Nanobody variants against a Herbaspirillum gamma-glutamylcyclotransferase family protein

How does a binder cover a surface where greasy side chains lie beside an acid and polar backbone groups? Burying nonpolar surface is generally favorable, but polar groups that lose their water need new partners. This is the problem posed by a site on the target, a gamma-glutamylcyclotransferase family protein from Herbaspirillum. All structures and binding outcomes here are computer predictions, not measurements.

Target sequence: MPKVFVYGSLKRGQSNAFMMEGAQFVAPARSVQCWRLVALPHYPALVREEGPCRITGEVWEVPETMMAELDRFEEVPVLYTRQEIEVELEGQEGRTADRLLMAHAYFMPTVLAAAGRELREGRWPA

Starting nanobody: QWQLVESGGGLVQAGGSLRLSCTASGFTFSELVLGWYRQTAGNEREWVALILTDGETNYADSVKGRFTISRDNAKNTVYLQMNSLKPEDTAVYYCTALDYDPERRRPRLYWGQGTPVTVSS

Predicted structure:
């Protein structure tokens, strides 16, 4: 079952969390790599550029049929593109290697994210 | 009811110029991020140019220095000036608008119907 790392409006308690109905929340997580995260007026965007810190988010297990719905919601491939990244689950016991997994994440092309304000702590909302 | 209506496409010789226009209605135009995409037969749509709400512009590498995007908020119109055209620029050109829908709490990307451009040798 695919895993998705969500960092923005799809997170629990955020404006589009209802889109995750039918998926299974796994854990809070952070990206292993440091990425650039920006805030646009009503939503964040992750950019495929090195950033100042690891990104805070959540991992969900998502049915294959629901992946297509999420791609439509994120307007793949024009508004966002989807890429697997390594994430570390938080709040889990055990060795670091047992908490690492690959999850799909949505990235916005740099040009569309250009008006965004950098979130230097890697968390939205700040 | 929203609309994005492109015009200005046609047949032009290599080295020539065309100016595409796109008039938007049913939006608050000044709040739109506007762009142009193009598509050749059998391929995916390719981003060409983007202009932000503050007027900042960005271009695909393949068109930098030859194409200029601009907007006239008073006329609800975005333009693409295409200079030094090459046969490789032959495509259907689509006007796009990125808008946030506060009632549905999501961004949406809107597409025009497309205007064909043919660049002959």
């Amino acid at each position: 079952m695919p895993k998705v790392f969500v960092y923005g409006s799809l997170k629990r308690g955020q404006s589009n969390a209802f889109m995750m109905e039918g998926a299974q929340f796994v854990a809070p997580a952070r990206s292993v790599q440091c990425w650039r995260l920006v805030a646009l007026p009503h939503y964040p965007a992750l950019v495929r550029e090195e950033g100042p810190c690891r990104i805070t988010g959540e991992v969900w297990e998502v049915p294959e049929t629901m992946m297509a719905e999420l791609d439509r919601f994120e307007e793949v491939p024009v508004l966002y593109t989807r890429q697997e990244i390594e994430v570390e689950l938080e709040g889990q016991e055990g060795r670091t290697a047992d908490r690492l997994l690959m999850a799909h994440a949505y990235f916005m092309p740099t040009v569309l994210a250009a008006a965004g304000r950098e979130l230097r702590e890697g968390r939205w909302p700040a | 009811q929203w609309q994005l209506v492109e015009s200005g496409g046609g047949l032009v010789q290599a080295g020539g110029s065309l100016r595409l226009s796109c008039t938007a209605s049913g939006f608050t135009f000044s709040e739109l991020v506007l762009g142009w995409y193009r598509q050749t037969a059998g391929n995916e749509r390719e981003w060409v140019a983007l202009i932000l709400t503050d007027g900042e512009t960005n271009y695909a590498d393949s068109v930098k220095g030859r194409f200029t995007i601009s907007r006239d908020n008073a006329k609800n119109t975005v333009y693409l000036q295409m200079n030094s055209l090459k046969p490789e620029d032959t495509a259907v050109y689509y006007c796009t608008a990125l808008d946030y829908d506060p009632e549905r709490r999501r961004p949406r990307l809107y597409w025009g119907q497309g205007t064909p451009v043919t660049v002959s040798s």

Numbering runs sequentially along each chain, not by an antibody scheme. Every mutation is in the binder and is made on the running best, initially the starting nanobody.

Q: Binder L98, in CDR3, only grazes target Y43 and L79. True or false: L98→H strengthens predicted binding.

A: False; predicted binding gets weaker. The variant cannot be placed reliably on the target, so its contacts are unknown. A polar ring may be unwelcome beside these largely nonpolar residues.

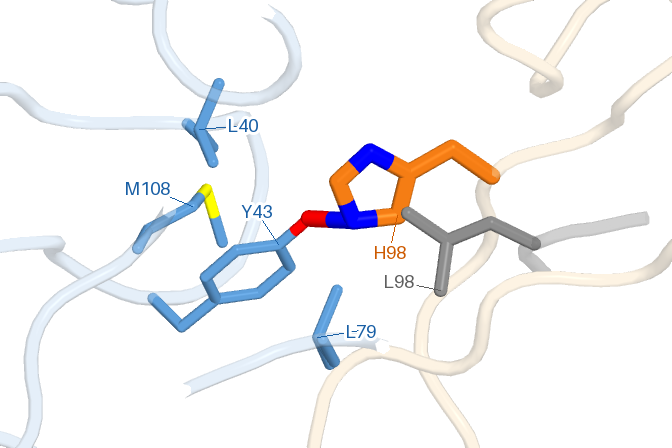
L98→H near target L40, Y43, L79 and M108, with the old side chain gray, the new one orange and target residues blue. Here and below, any dashes link polar atoms that lie close in one sampled model; only those that persist from model to model count as bonds in the text.

Q: Binder L50, in CDR2, rests against target V111 and L112. Is the L50→W variant better, worse or the same as the running best?

A: Worse, by prediction. No dependable binding arrangement emerges. Tryptophan is also hydrophobic, so its bulk is the likelier problem against this helix.

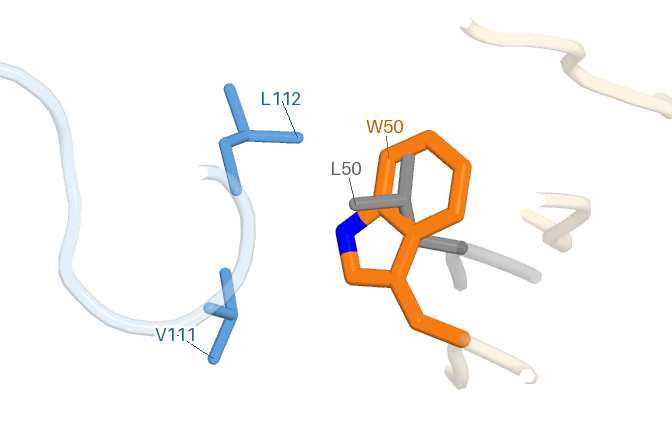
L50→W beside target V111 and L112.

Q: Binder N58, in CDR2, lies against target V111. How would you describe the impact of N58→L?

A: Positive, the prediction says, and this variant becomes the running best. The leucine only brushes target V111 and A114, but it may suit these nonpolar neighbors better than an amide does.

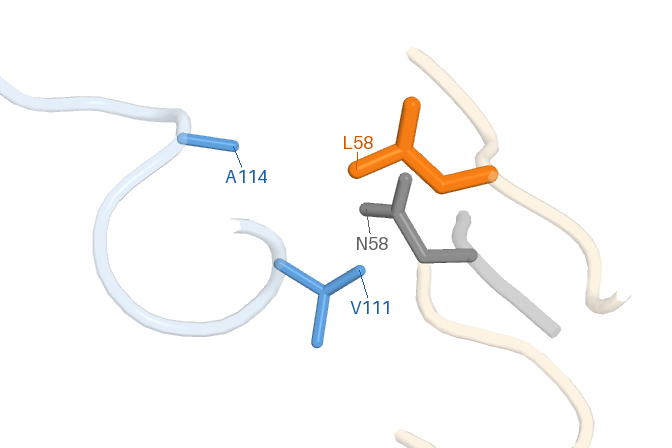
N58→L beside target V111 and A114.

Q: Binder R105, in CDR3, contacts target S15 and hydrogen-bonds to its backbone, and also makes a backbone hydrogen bond with target N16. Is it true that R105→Y would leave binding unaffected?

A: No, binding is expected to drop. Tyrosine keeps the S15 contact and the N16 bond but loses the bond to S15. That loss may outweigh a new backbone hydrogen bond between binder R104 and target N16.

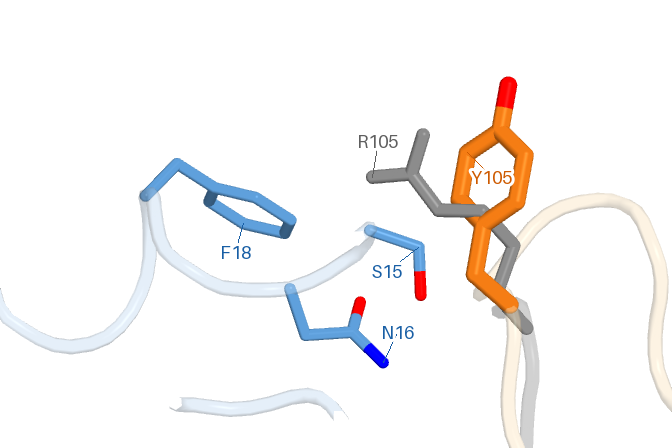
R105→Y with target S15, N16 and F18.

Q: Binder R104, in CDR3, has only glancing contact with target N16 and F73. True or false: R104→L strengthens binding.

A: False; predicted binding is essentially unchanged, and the running best keeps arginine. Leucine touches the same residues just as lightly, which suggests a peripheral position.

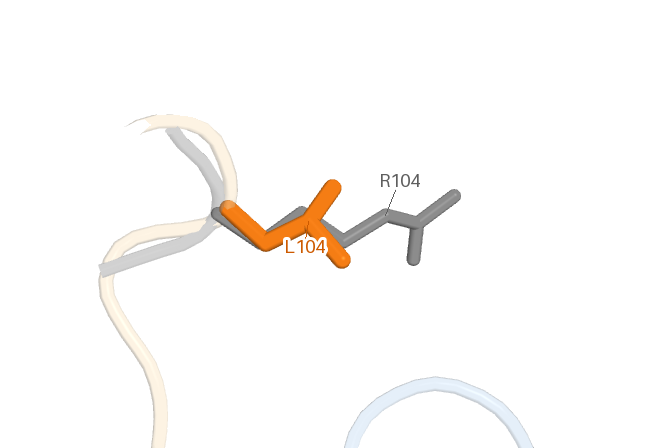
R104→L, with no target residue close enough to draw.

Q: With binder R104 still skimming target N16 and F73, is the R104→Q variant better, worse or the same?

A: About the same in the prediction, so it is not kept. Glutamine makes the same faint contacts, and the positive charge here seems to contribute little.

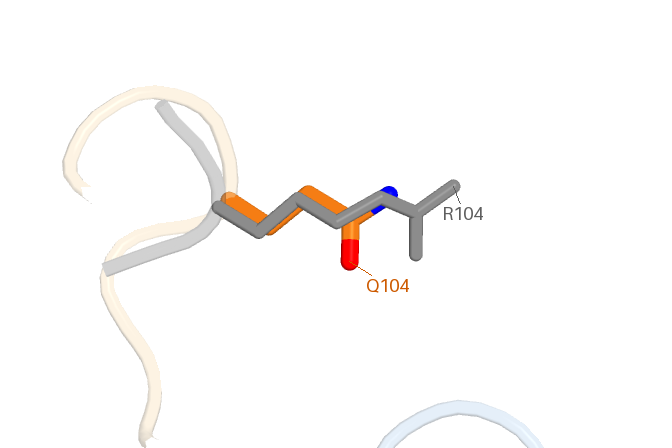
R104→Q, with no target residue near enough to show.

Q: Binder L52, in CDR2, sits against target A114. What impact would L52→H have on binding?

A: A negative one, as modelled. The variant has no trustworthy placement to inspect. Plausibly, the target's small nonpolar alanine offers nothing to satisfy histidine's polar nitrogens.

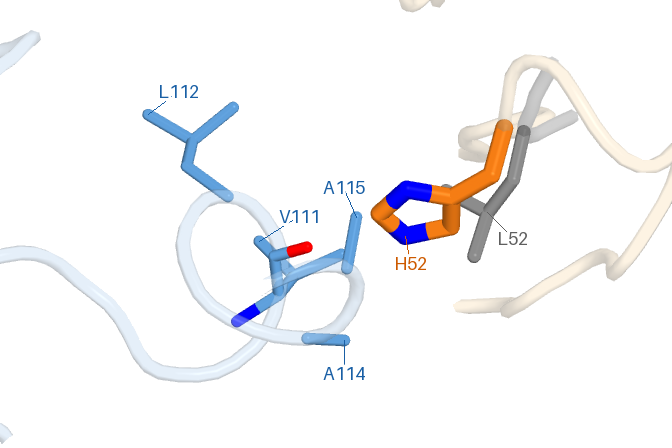
L52→H near target V111, L112, A114 and A115.

Q: Binder R106, in CDR3, leans on target F73, hydrogen-bonds to its backbone and forms a salt bridge with target E75. Is it true that R106→K would leave binding unaffected?

A: No, predicted binding rises, and K106 joins L58 in the running best. Lysine makes the same interactions, so the contacts do not explain the gain. Its slimmer charged tip may simply fit more easily.

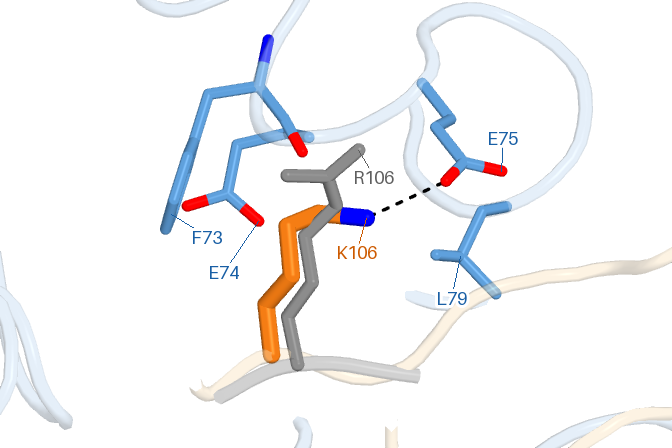
R106→K with target F73, E74, E75 and L79.

Q: Binder R108, in CDR3, lightly touches target E75 and L79. True or false: R108→Y strengthens binding.

A: False; predicted binding gets much weaker. Tyrosine presses against target E75, while binder L109 loses its backbone hydrogen bond to that residue. The ring may displace the loop, and removing a positive charge near the acid could add to the cost.

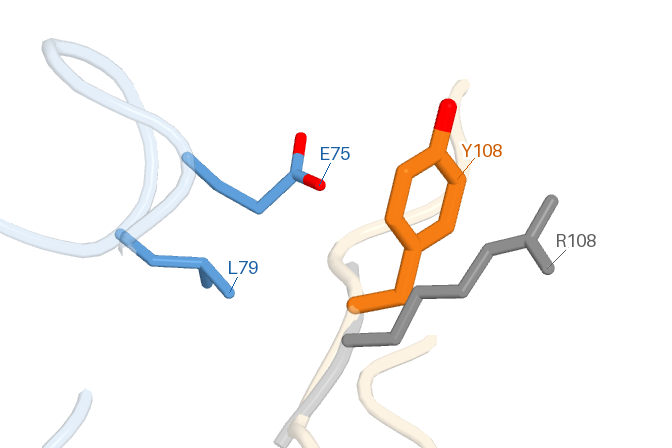
R108→Y beside target E75 and L79.

Q: Binder L109, in CDR3, nestles against target V78 and makes a backbone hydrogen bond with target E75. Is the L109→K variant better, worse or the same as the running best?

A: Far worse, by prediction. Lysine forms a salt bridge with E75, but the binder sits differently and both former interactions disappear. The charge pair apparently cannot replace the nonpolar contact and the backbone bond.

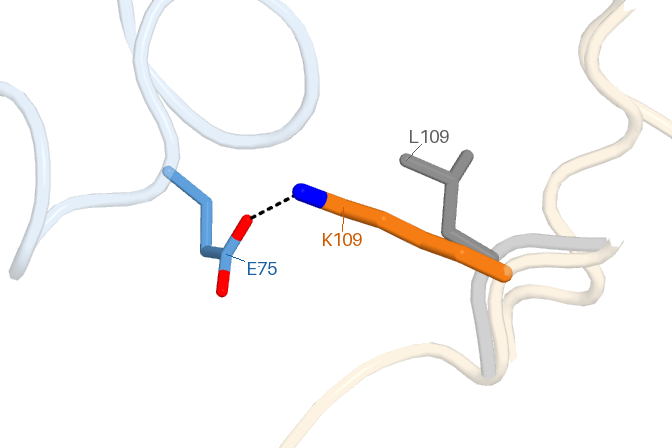
L109→K near target E75, with the previous binder superimposed on the variant's pose.

Q: In the running best, binder L58 now rests on target V111. How would you describe the impact of L58→Q?

A: Negative, according to the computation. Glutamine only grazes target V111 and A114. Like the original asparagine, it carries a polar amide, which probably suits this patch less well than leucine.

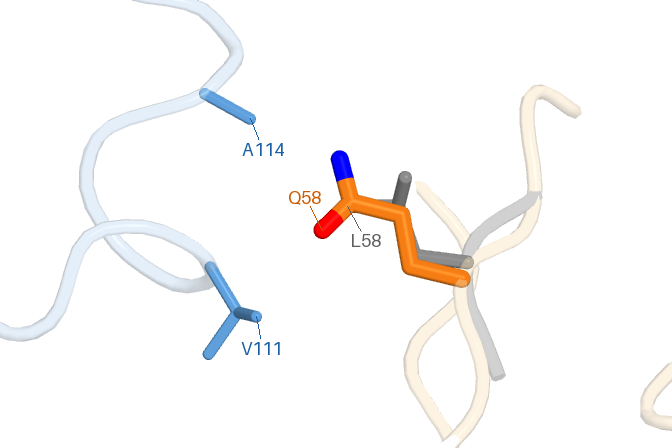
L58→Q beside target V111 and A114.

Q: Binder K106 holds target F73 through packing and a hydrogen bond to its backbone, and pairs with target E75. Is it true that K106→V would leave binding unaffected?

A: No, predicted binding drops sharply, and the way the variant docks is uncertain. Valine's short, uncharged side chain can supply neither the salt bridge nor the hydrogen bond, a likely reason for the loss.

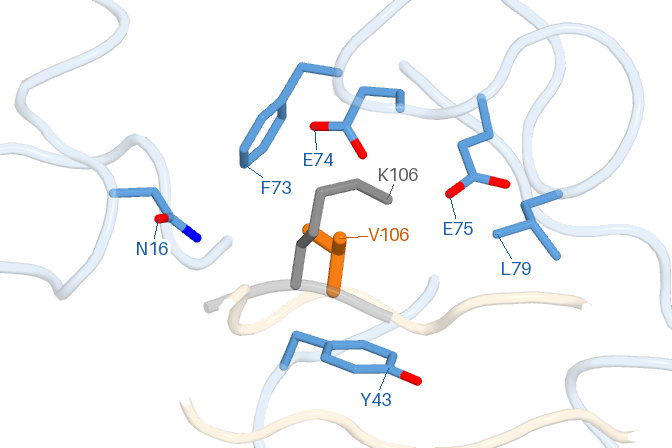
K106→V with target N16, Y43, F73, E74, E75 and L79.

Q: Binder L58 contacts target V111. True or false: L58→V strengthens binding.

A: False; modelled binding gets weaker. Valine still lies against V111, so the contacts alone do not explain this. Taken with the two amides, it suggests that leucine's reach or shape matters along with its nonpolar character.

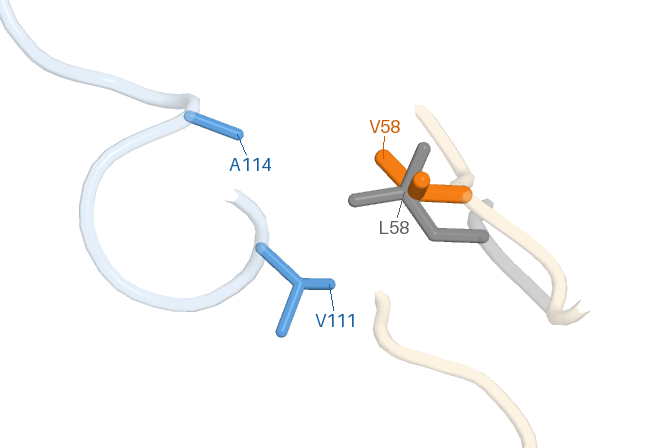
L58→V beside target V111 and A114.

Q: Binder V33, in CDR1, has no consistent contact with the target. Is the V33→T variant better, worse or the same?

A: Better, as predicted, and T33 is carried forward. Threonine makes no lasting target contact either, but binder L109 now also packs against target L79. The effect may be indirect, through a small adjustment of CDR3.

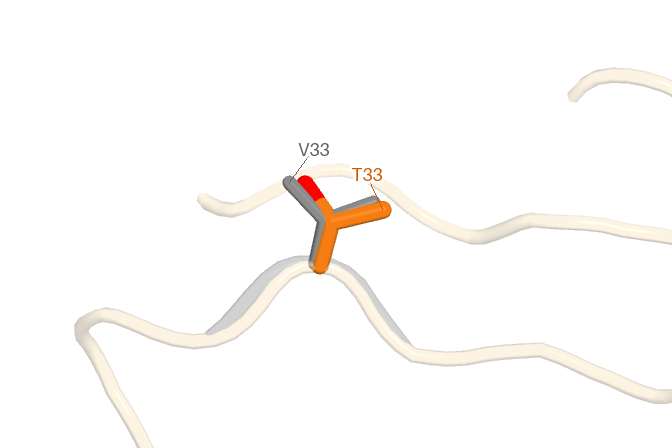
V33→T, with no target residue close enough to draw.

Q: Binder R104 still only brushes target N16 and F73. What is the impact of R104→L on a running best that carries T33, L58 and K106?

A: Positive in the prediction, and L104 is kept. Its contacts remain faint and do not explain the gain. The same mutation is about neutral without K106 and T33, so its effect may depend on the surrounding sequence.

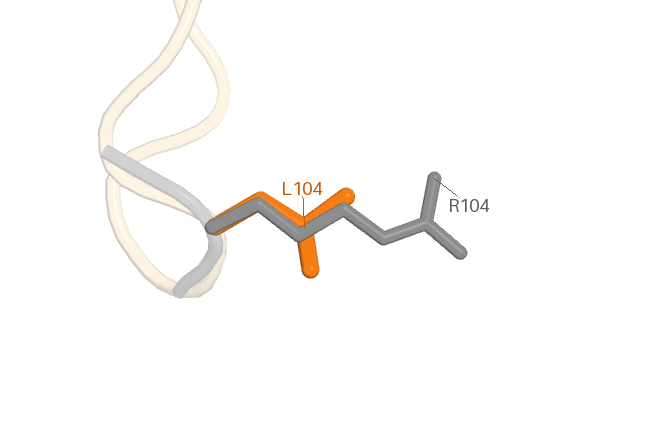
R104→L, with no target residue near enough to show.

The overall best design combines V33→T, N58→L, R104→L and R106→K. It is predicted to bind far better than the start, with a confidently modelled interface.

Final sequence: QWQLVESGGGLVQAGGSLRLSCTASGFTFSELTLGWYRQTAGNEREWVALILTDGETLYADSVKGRFTISRDNAKNTVYLQMNSLKPEDTAVYYCTALDYDPELRKPRLYWGQGTPVTVSS

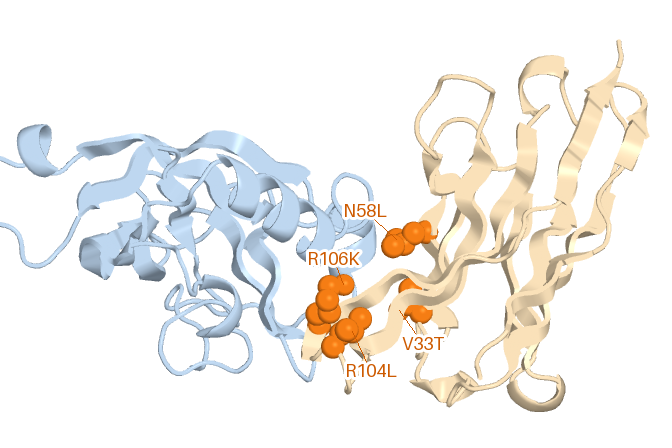
The whole final complex, with the target pale blue, the binder pale orange and side chains that differ from the start as orange spheres.

The predictions favor a largely nonpolar binding face. Binder W47, L50, L52, L58 and L98 cover target V111, L112, A114 and A115, with leucine preferred over every alternative tried at 50, 52, 58 and 98. Binder Y37, L109 and W111 meet target V78, and binder L109 also reaches target L79. Binder Y100 lies on target H42 and Y43, and binder P107 on target Y43 and L79. These aromatic binder residues and the proline are untested by mutation.

In CDR3, the predictions favor specific polar partners: arginine at 105 for the backbone of target S15, lysine at 106 for target F73 and E75, and arginine at 108 beside the backbone bond from binder L109 to target E75. Threonine at 33 and, in the final background, leucine at 104 help for less evident reasons. The predictions disfavor histidine at binder 52 or 98, tryptophan at 50, an amide or valine at 58, tyrosine at 105 and, most strongly, valine at 106, tyrosine at 108 or lysine at 109.